Reading a minibinder interface, mutation by mutation

A methionine with an aspartate just before it and a leucine just after marks this site on 4-hydroxy-4-methyl-2-oxoglutarate aldolase. Its flexible, oily side chain lies on a helix amid charged and polar groups, facing a helical minibinder of 76 residues.

Target sequence: MTTFSTPDLSDAAPEALAIELPFGNYGGRKRFSGAAVTIKCHEDNSLVKACVGEPGEGRVIVVDGGGSRRRALLGDMLAEQAAANGWAGLVINGVIRDVDEIGATELGVQALGTVPVKTDKRGEGQRDIALHFGGVVIEAGDFIYADNNGVLVSKRPLL

Starting binder: QDLFAEFTEDELALLSAFARAKLSGDREALREVLNRLADPPGDRGEDLFRRARRNLRAAGAEDDDYFRRALRRFDQ

That methionine is the target's Met77. Nearby on the target are the acidic Asp76, Glu80, Asp98 and Glu101, the amides Gln81 and Asn85, and Lys49, Lys118 and Lys121. The binder meets them mainly with helix 2, helix 3 and the loop between. All structures and outcomes here are computed, with effects on binding judged from models of the complex and not from measurement. Every mutation is in the binder, and each candidate is built from and compared with the best design so far.

1. Q: Glu46 in binder helix 3 rests against the target's Met77 and Leu78 and forms a salt bridge with its Lys121. What does Glu46Met do? A: Predicted binding is reduced, so the starting design stays. The candidate cannot be placed reliably on the target. Methionine could suit the oily neighbours, but it has no charge to offer Lys121, which probably matters here.

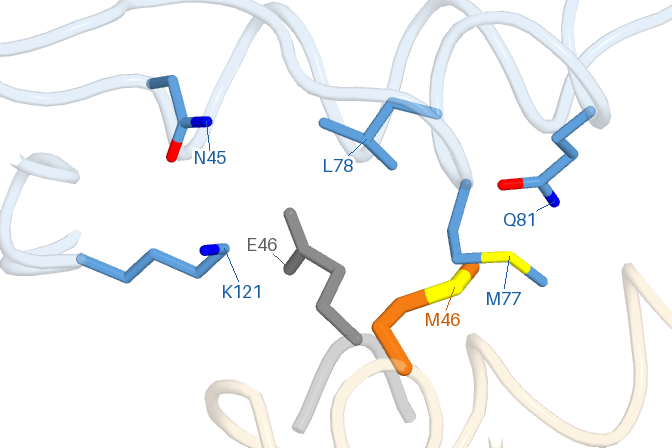
Glu46Met is shown near the target's Met77, Leu78 and Lys121, with the old side chain gray, the new one orange and target residues blue. The close-ups each come from a single predicted structure, whose polar contacts are dashed; the text counts only contacts that most of the models share.

2. Q: The binder's loop residue Asp43 pairs with the target's Lys118 and Lys121 and lies against the latter. How does Asp43Glu fare? A: Predicted binding is greatly reduced, and the mutation is dropped. The model gives no trustworthy arrangement of the complex. Since the charge is the same, the extra methylene is the likely cause, carrying the carboxylate out of position.

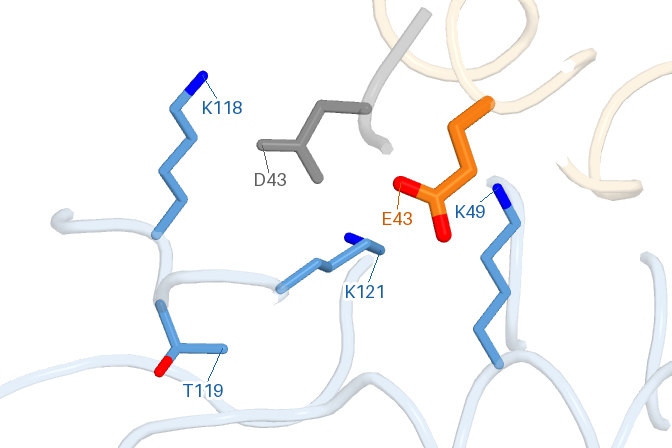
Asp43Glu, laid onto the earlier design's pose, is shown with the target's Lys49, Lys118, Thr119 and Lys121.

3. Q: Ala38 in binder helix 2 makes a backbone hydrogen bond to the target's Lys49. What follows from Ala38Ser? A: Predicted binding is improved, and this becomes the best design so far. Ser38 keeps the backbone bond and adds a hydrogen bond to the target's Gln81. A hydroxyl seems small enough to fit while giving that amide a partner.

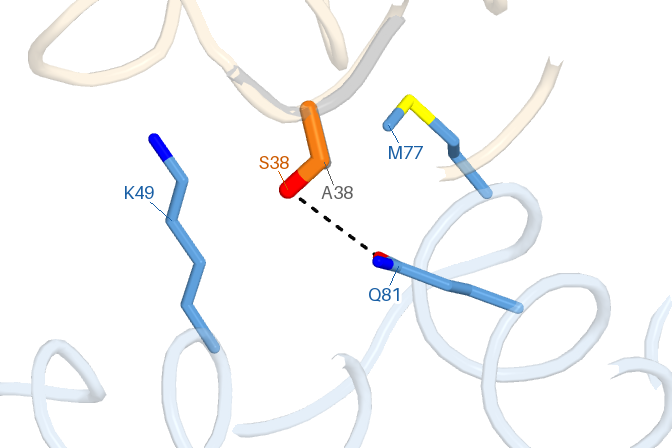
Ala38Ser is shown beside the target's Lys49, Met77 and Gln81.

4. Q: Arg50 in binder helix 3 forms salt bridges with the target's Asp76 and Asp98, but also sits near its like-charged Arg97. What happens with Arg50Leu? A: The result is a large reduction in predicted binding, and Arg50 stays. No dependable binding position emerges. Leucine removes any repulsion from Arg97 but cannot pair with the aspartates, so their attraction appears to be the greater effect.

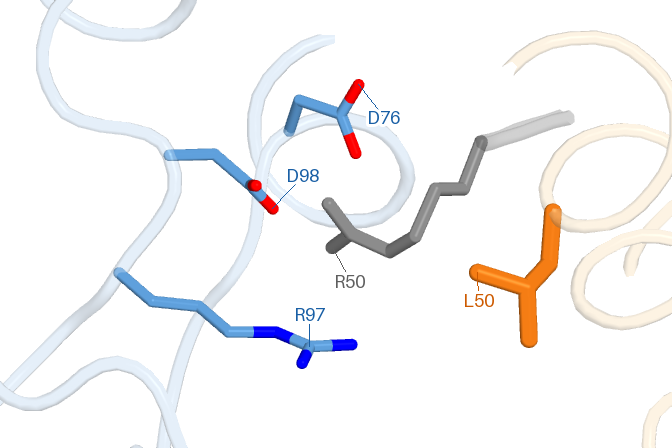
Arg50Leu is shown with the target's Asp76, Arg97 and Asp98.

5. Q: Neither Phe18 in binder helix 1 nor Ala58 in helix 3 keeps contact with the target. What about Phe18Tyr + Ala58Glu? A: The pair improves predicted binding, and both are carried forward. Tyr18 lies against the target's Glu80 and hydrogen bonds to it, while Glu58 stays clear of the interface. A phenolic hydroxyl donating to a carboxylate is a plausible explanation, but neither mutation is tested alone, so the credit cannot be assigned.

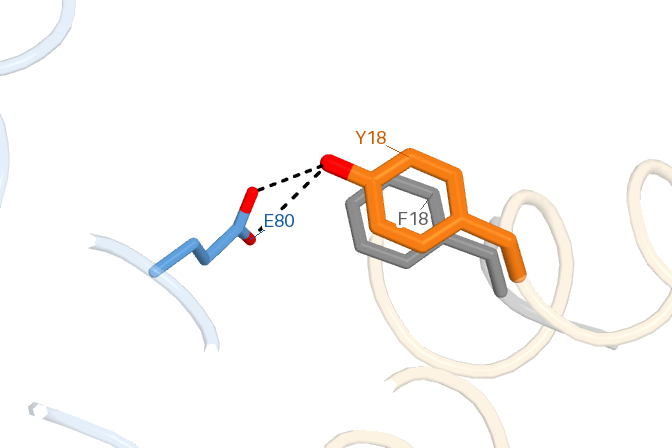
Phe18Tyr is shown next to the target's Glu80.

6. Q: Pro41 in the binder's loop only grazes the target's Lys49. What is the effect of Pro41Trp? A: Predicted binding is sharply reduced, and the candidate is set aside. Trp41 finds no lasting partner. The binder's Arg53 gains a salt bridge to the target's Glu101, but Pro40 loses its backbone bond to Lys49, Glu46 leaves Leu78, and Asp47 parts from Lys118. Proline's rigid ring may hold the loop in a shape that positions its neighbours.

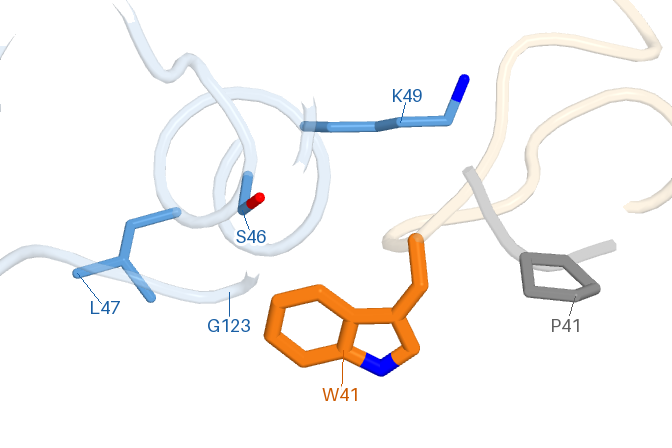
Pro41Trp is shown near the target's Ser46, Leu47, Lys49 and Gly123.

7. Q: Val33 in binder helix 2 has no regular contact with the target. What comes of Val33Ala? A: Predicted binding is improved, making this the best design so far. Ala33 does not engage the target either, so the contacts offer no explanation. Alanine generally suits helices better than branched valine does, which may help indirectly.

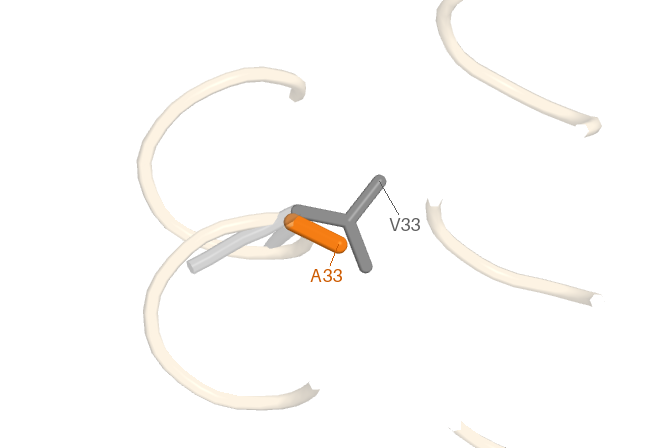
Val33Ala is shown with no target residue close enough to draw.

8. Q: Asp47 in binder helix 3 makes a salt bridge with the target's Lys118. How does Asp47Met compare? A: It reduces predicted binding and is not kept. Met47 merely brushes Lys118, and the binder's Asp43 loses its salt bridge to the target's Lys121, although the binder's Arg57 picks one up with the target's Glu101. The lysine patch probably needs neighbouring acids working together.

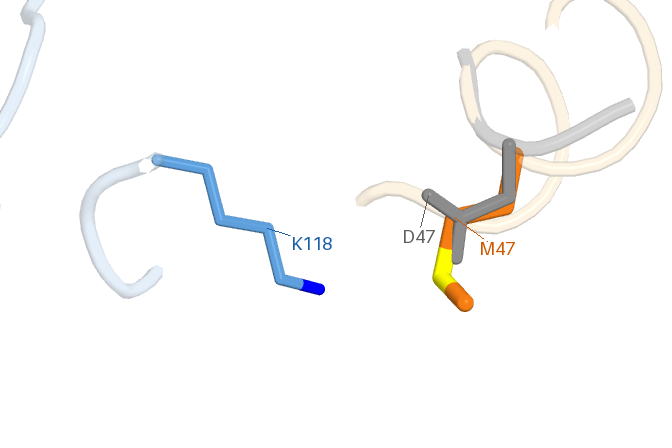
Asp47Met is shown beside the target's Lys118.

9. Q: Arg36 in binder helix 2 makes no consistent contact across the interface. What does Arg36Ala do? A: Predicted binding is essentially unchanged, and Arg36 remains. Ala36 is equally detached from the target, suggesting that this positive charge contributes little.

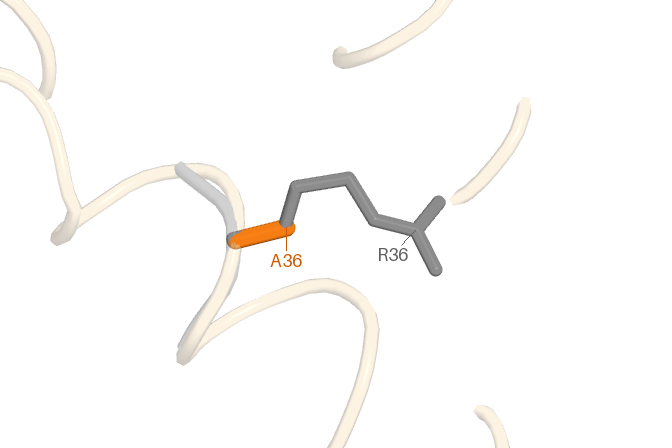
Arg36Ala is shown without any target residue in drawing range.

10. Q: Arg31 in binder helix 2 leans on the target's Ala84 and Asn85. What happens with Arg31Lys? A: Predicted binding holds about level, so the best design so far stands. Lys31 touches the same residues. A long side chain seems sufficient here, with no special need for arginine's guanidinium group.

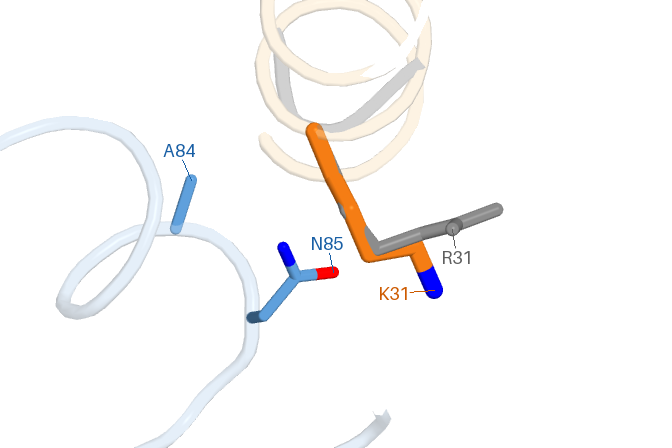
Arg31Lys is shown with the target's Ala84 and Asn85.

11. Q: The binder's Asn35, in helix 2, hydrogen bonds to the target's Gln81 and Asn85. Its Arg53, in helix 3, pairs with the target's Asp76 and rests against Glu101. What results from Asn35Ala + Arg53Glu? A: Together they reduce predicted binding, and neither is retained. Ala35 keeps only a faint touch on Gln81, while Glu53 puts negative charge near Asp76 and Glu101. Lost hydrogen bonds and charge repulsion could each be responsible, and this candidate cannot separate them.

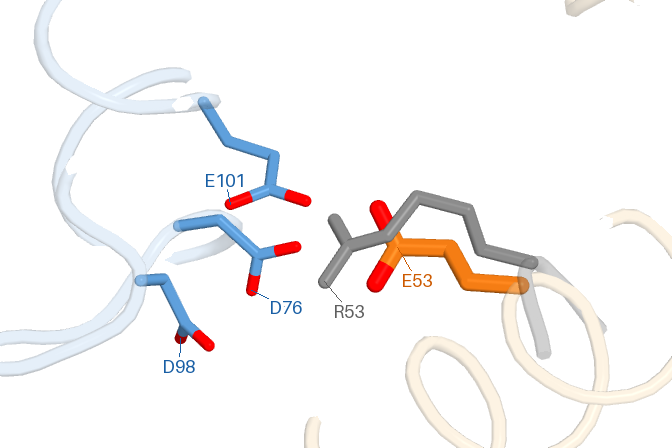
Arg53Glu is shown near the target's Asp76, Asp98 and Glu101.

12. Q: Leu30 in binder helix 2 just reaches the target's Glu80. How does Leu30Gln fare? A: Predicted binding is reduced, and leucine stays. Gln30 forms no stable contact with the target. So light a touch hardly explains the result, and leucine may instead support the binder's own helical packing.

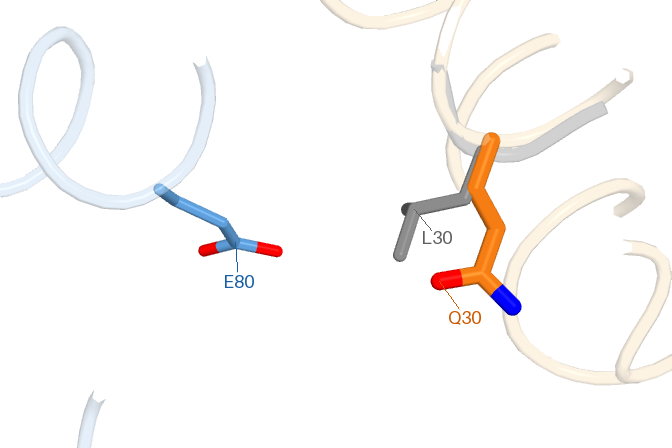
Leu30Gln is shown near the target's Glu80.

13. Q: In binder helix 3, Leu48 is out of regular contact, while Phe49 lies against the target's Asp76 and Met77. What does Leu48Val + Phe49Tyr bring? A: There is no clear change in predicted binding, and the pair is left behind. Val48 remains out of contact. Tyr49 preserves the ring's packing and adds a hydrogen bond to the target's Glu80, but the binder's Asp47 loses its salt bridge to the target's Lys118. The gain and loss may cancel, though each mutation's share is unknown.

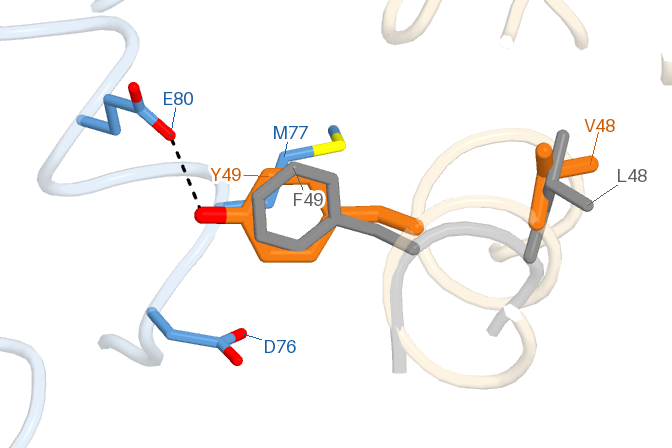
Leu48Val + Phe49Tyr is shown with the target's Asp76, Met77 and Glu80.

14. Q: In the best design so far, the binder's Asp43 both lies against and forms salt bridges with the target's Lys118 and Lys121. What does Asp43Glu do in this background? A: Predicted binding is reduced, though less severely than in candidate 2, and Asp43 is kept. Glu43 still touches both lysines but pairs its charge only with Lys121. This supports the inference that the shorter acid fits their spacing better.

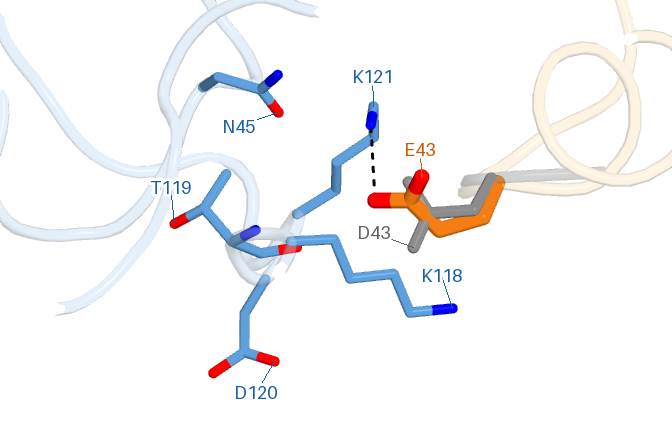
Asp43Glu is shown with the target's Asn45, Lys118, Asp120 and Lys121.

15. Q: Asp10 in binder helix 1 has no settled contact with the target. What follows from Asp10Glu? A: Predicted binding is about the same, so the mutation is not adopted. Glu10 also stays off the target, where the length of an acid presumably matters little.

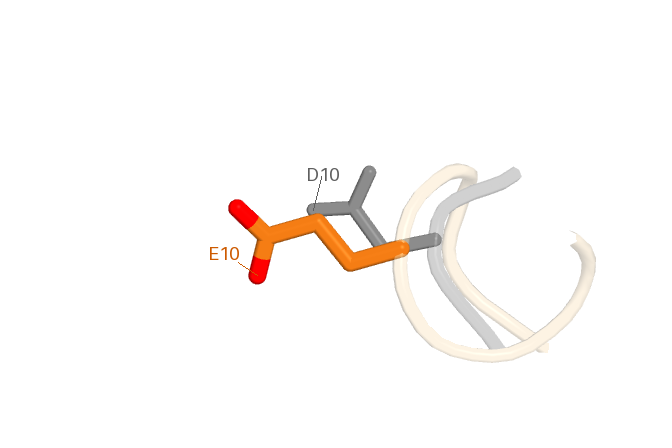
Asp10Glu is shown with no target residue near enough to appear.

16. Q: The binder's loop residue Gly42 makes a backbone hydrogen bond to the target's Lys49, and its Arg50 pairs with the target's Asp76 and Asp98, close to Arg97. What about Gly42Gln + Arg50His? A: The combination reduces predicted binding and is discarded. Gln42 preserves the backbone bond, while His50 offers only a hydrogen bond to Asp98. Shorter and usually neutral, histidine is probably a poor substitute for arginine, in line with candidate 4, but a cost from replacing glycine cannot be excluded.

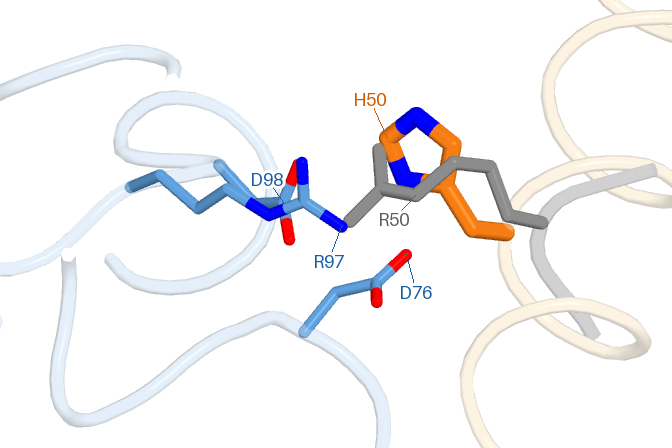
Arg50His is shown with the target's Asp76, Arg97 and Asp98.

The best design overall is candidate 7, which carries Phe18Tyr + Val33Ala + Ala38Ser + Ala58Glu. Its predicted binding is greatly improved over the start, and its interface is modelled with confidence.

Final binder: QDLFAEFTEDELALLSAYARAKLSGDREALREALNRLSDPPGDRGEDLFRRARRNLREAGAEDDDYFRRALRRFDQ

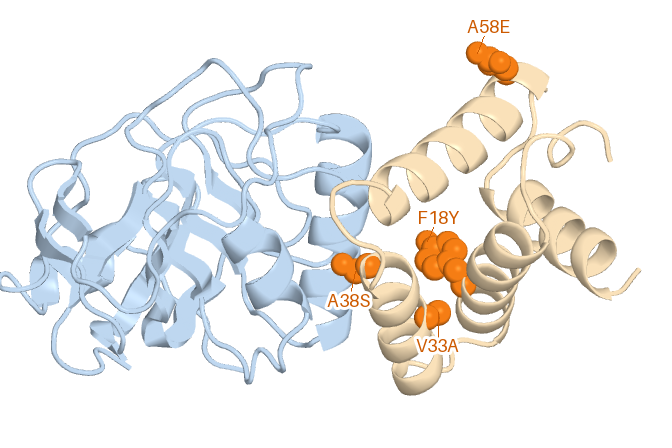
The whole final complex is shown with the target pale blue, the binder pale orange and the side chains that differ from the start as orange spheres.

For this target, the predictions favor matched charges around a small hydrophobic centre. Acids at binder positions 43, 46 and 47 meet the target's Lys118 and Lys121, with aspartate preferred at 43. Arginine at binder position 50 pairs with the target's Asp76 and Asp98, and the binder's Arg53 also reaches Asp76. The binder's Leu37 and Phe49 cover the target's Met77, with Leu34 alongside against Glu80 and Gln81.

At the rim, the predictions favor a small hydroxyl at binder position 38 for the target's Gln81. The best design also offers Asn35 to Gln81 and Asn85, and Tyr18 and Lys22 to Glu80, though their separate contributions are untested. Arginine or lysine serves at binder position 31, and proline at 41, leucine at 30 and alanine at 33 appear to help indirectly. The predictions argue against replacing paired charges with hydrophobic side chains, lengthening the acid at 43, putting tryptophan in place of the loop's Pro41 and, less certainly, facing the target's acidic patch with another acid.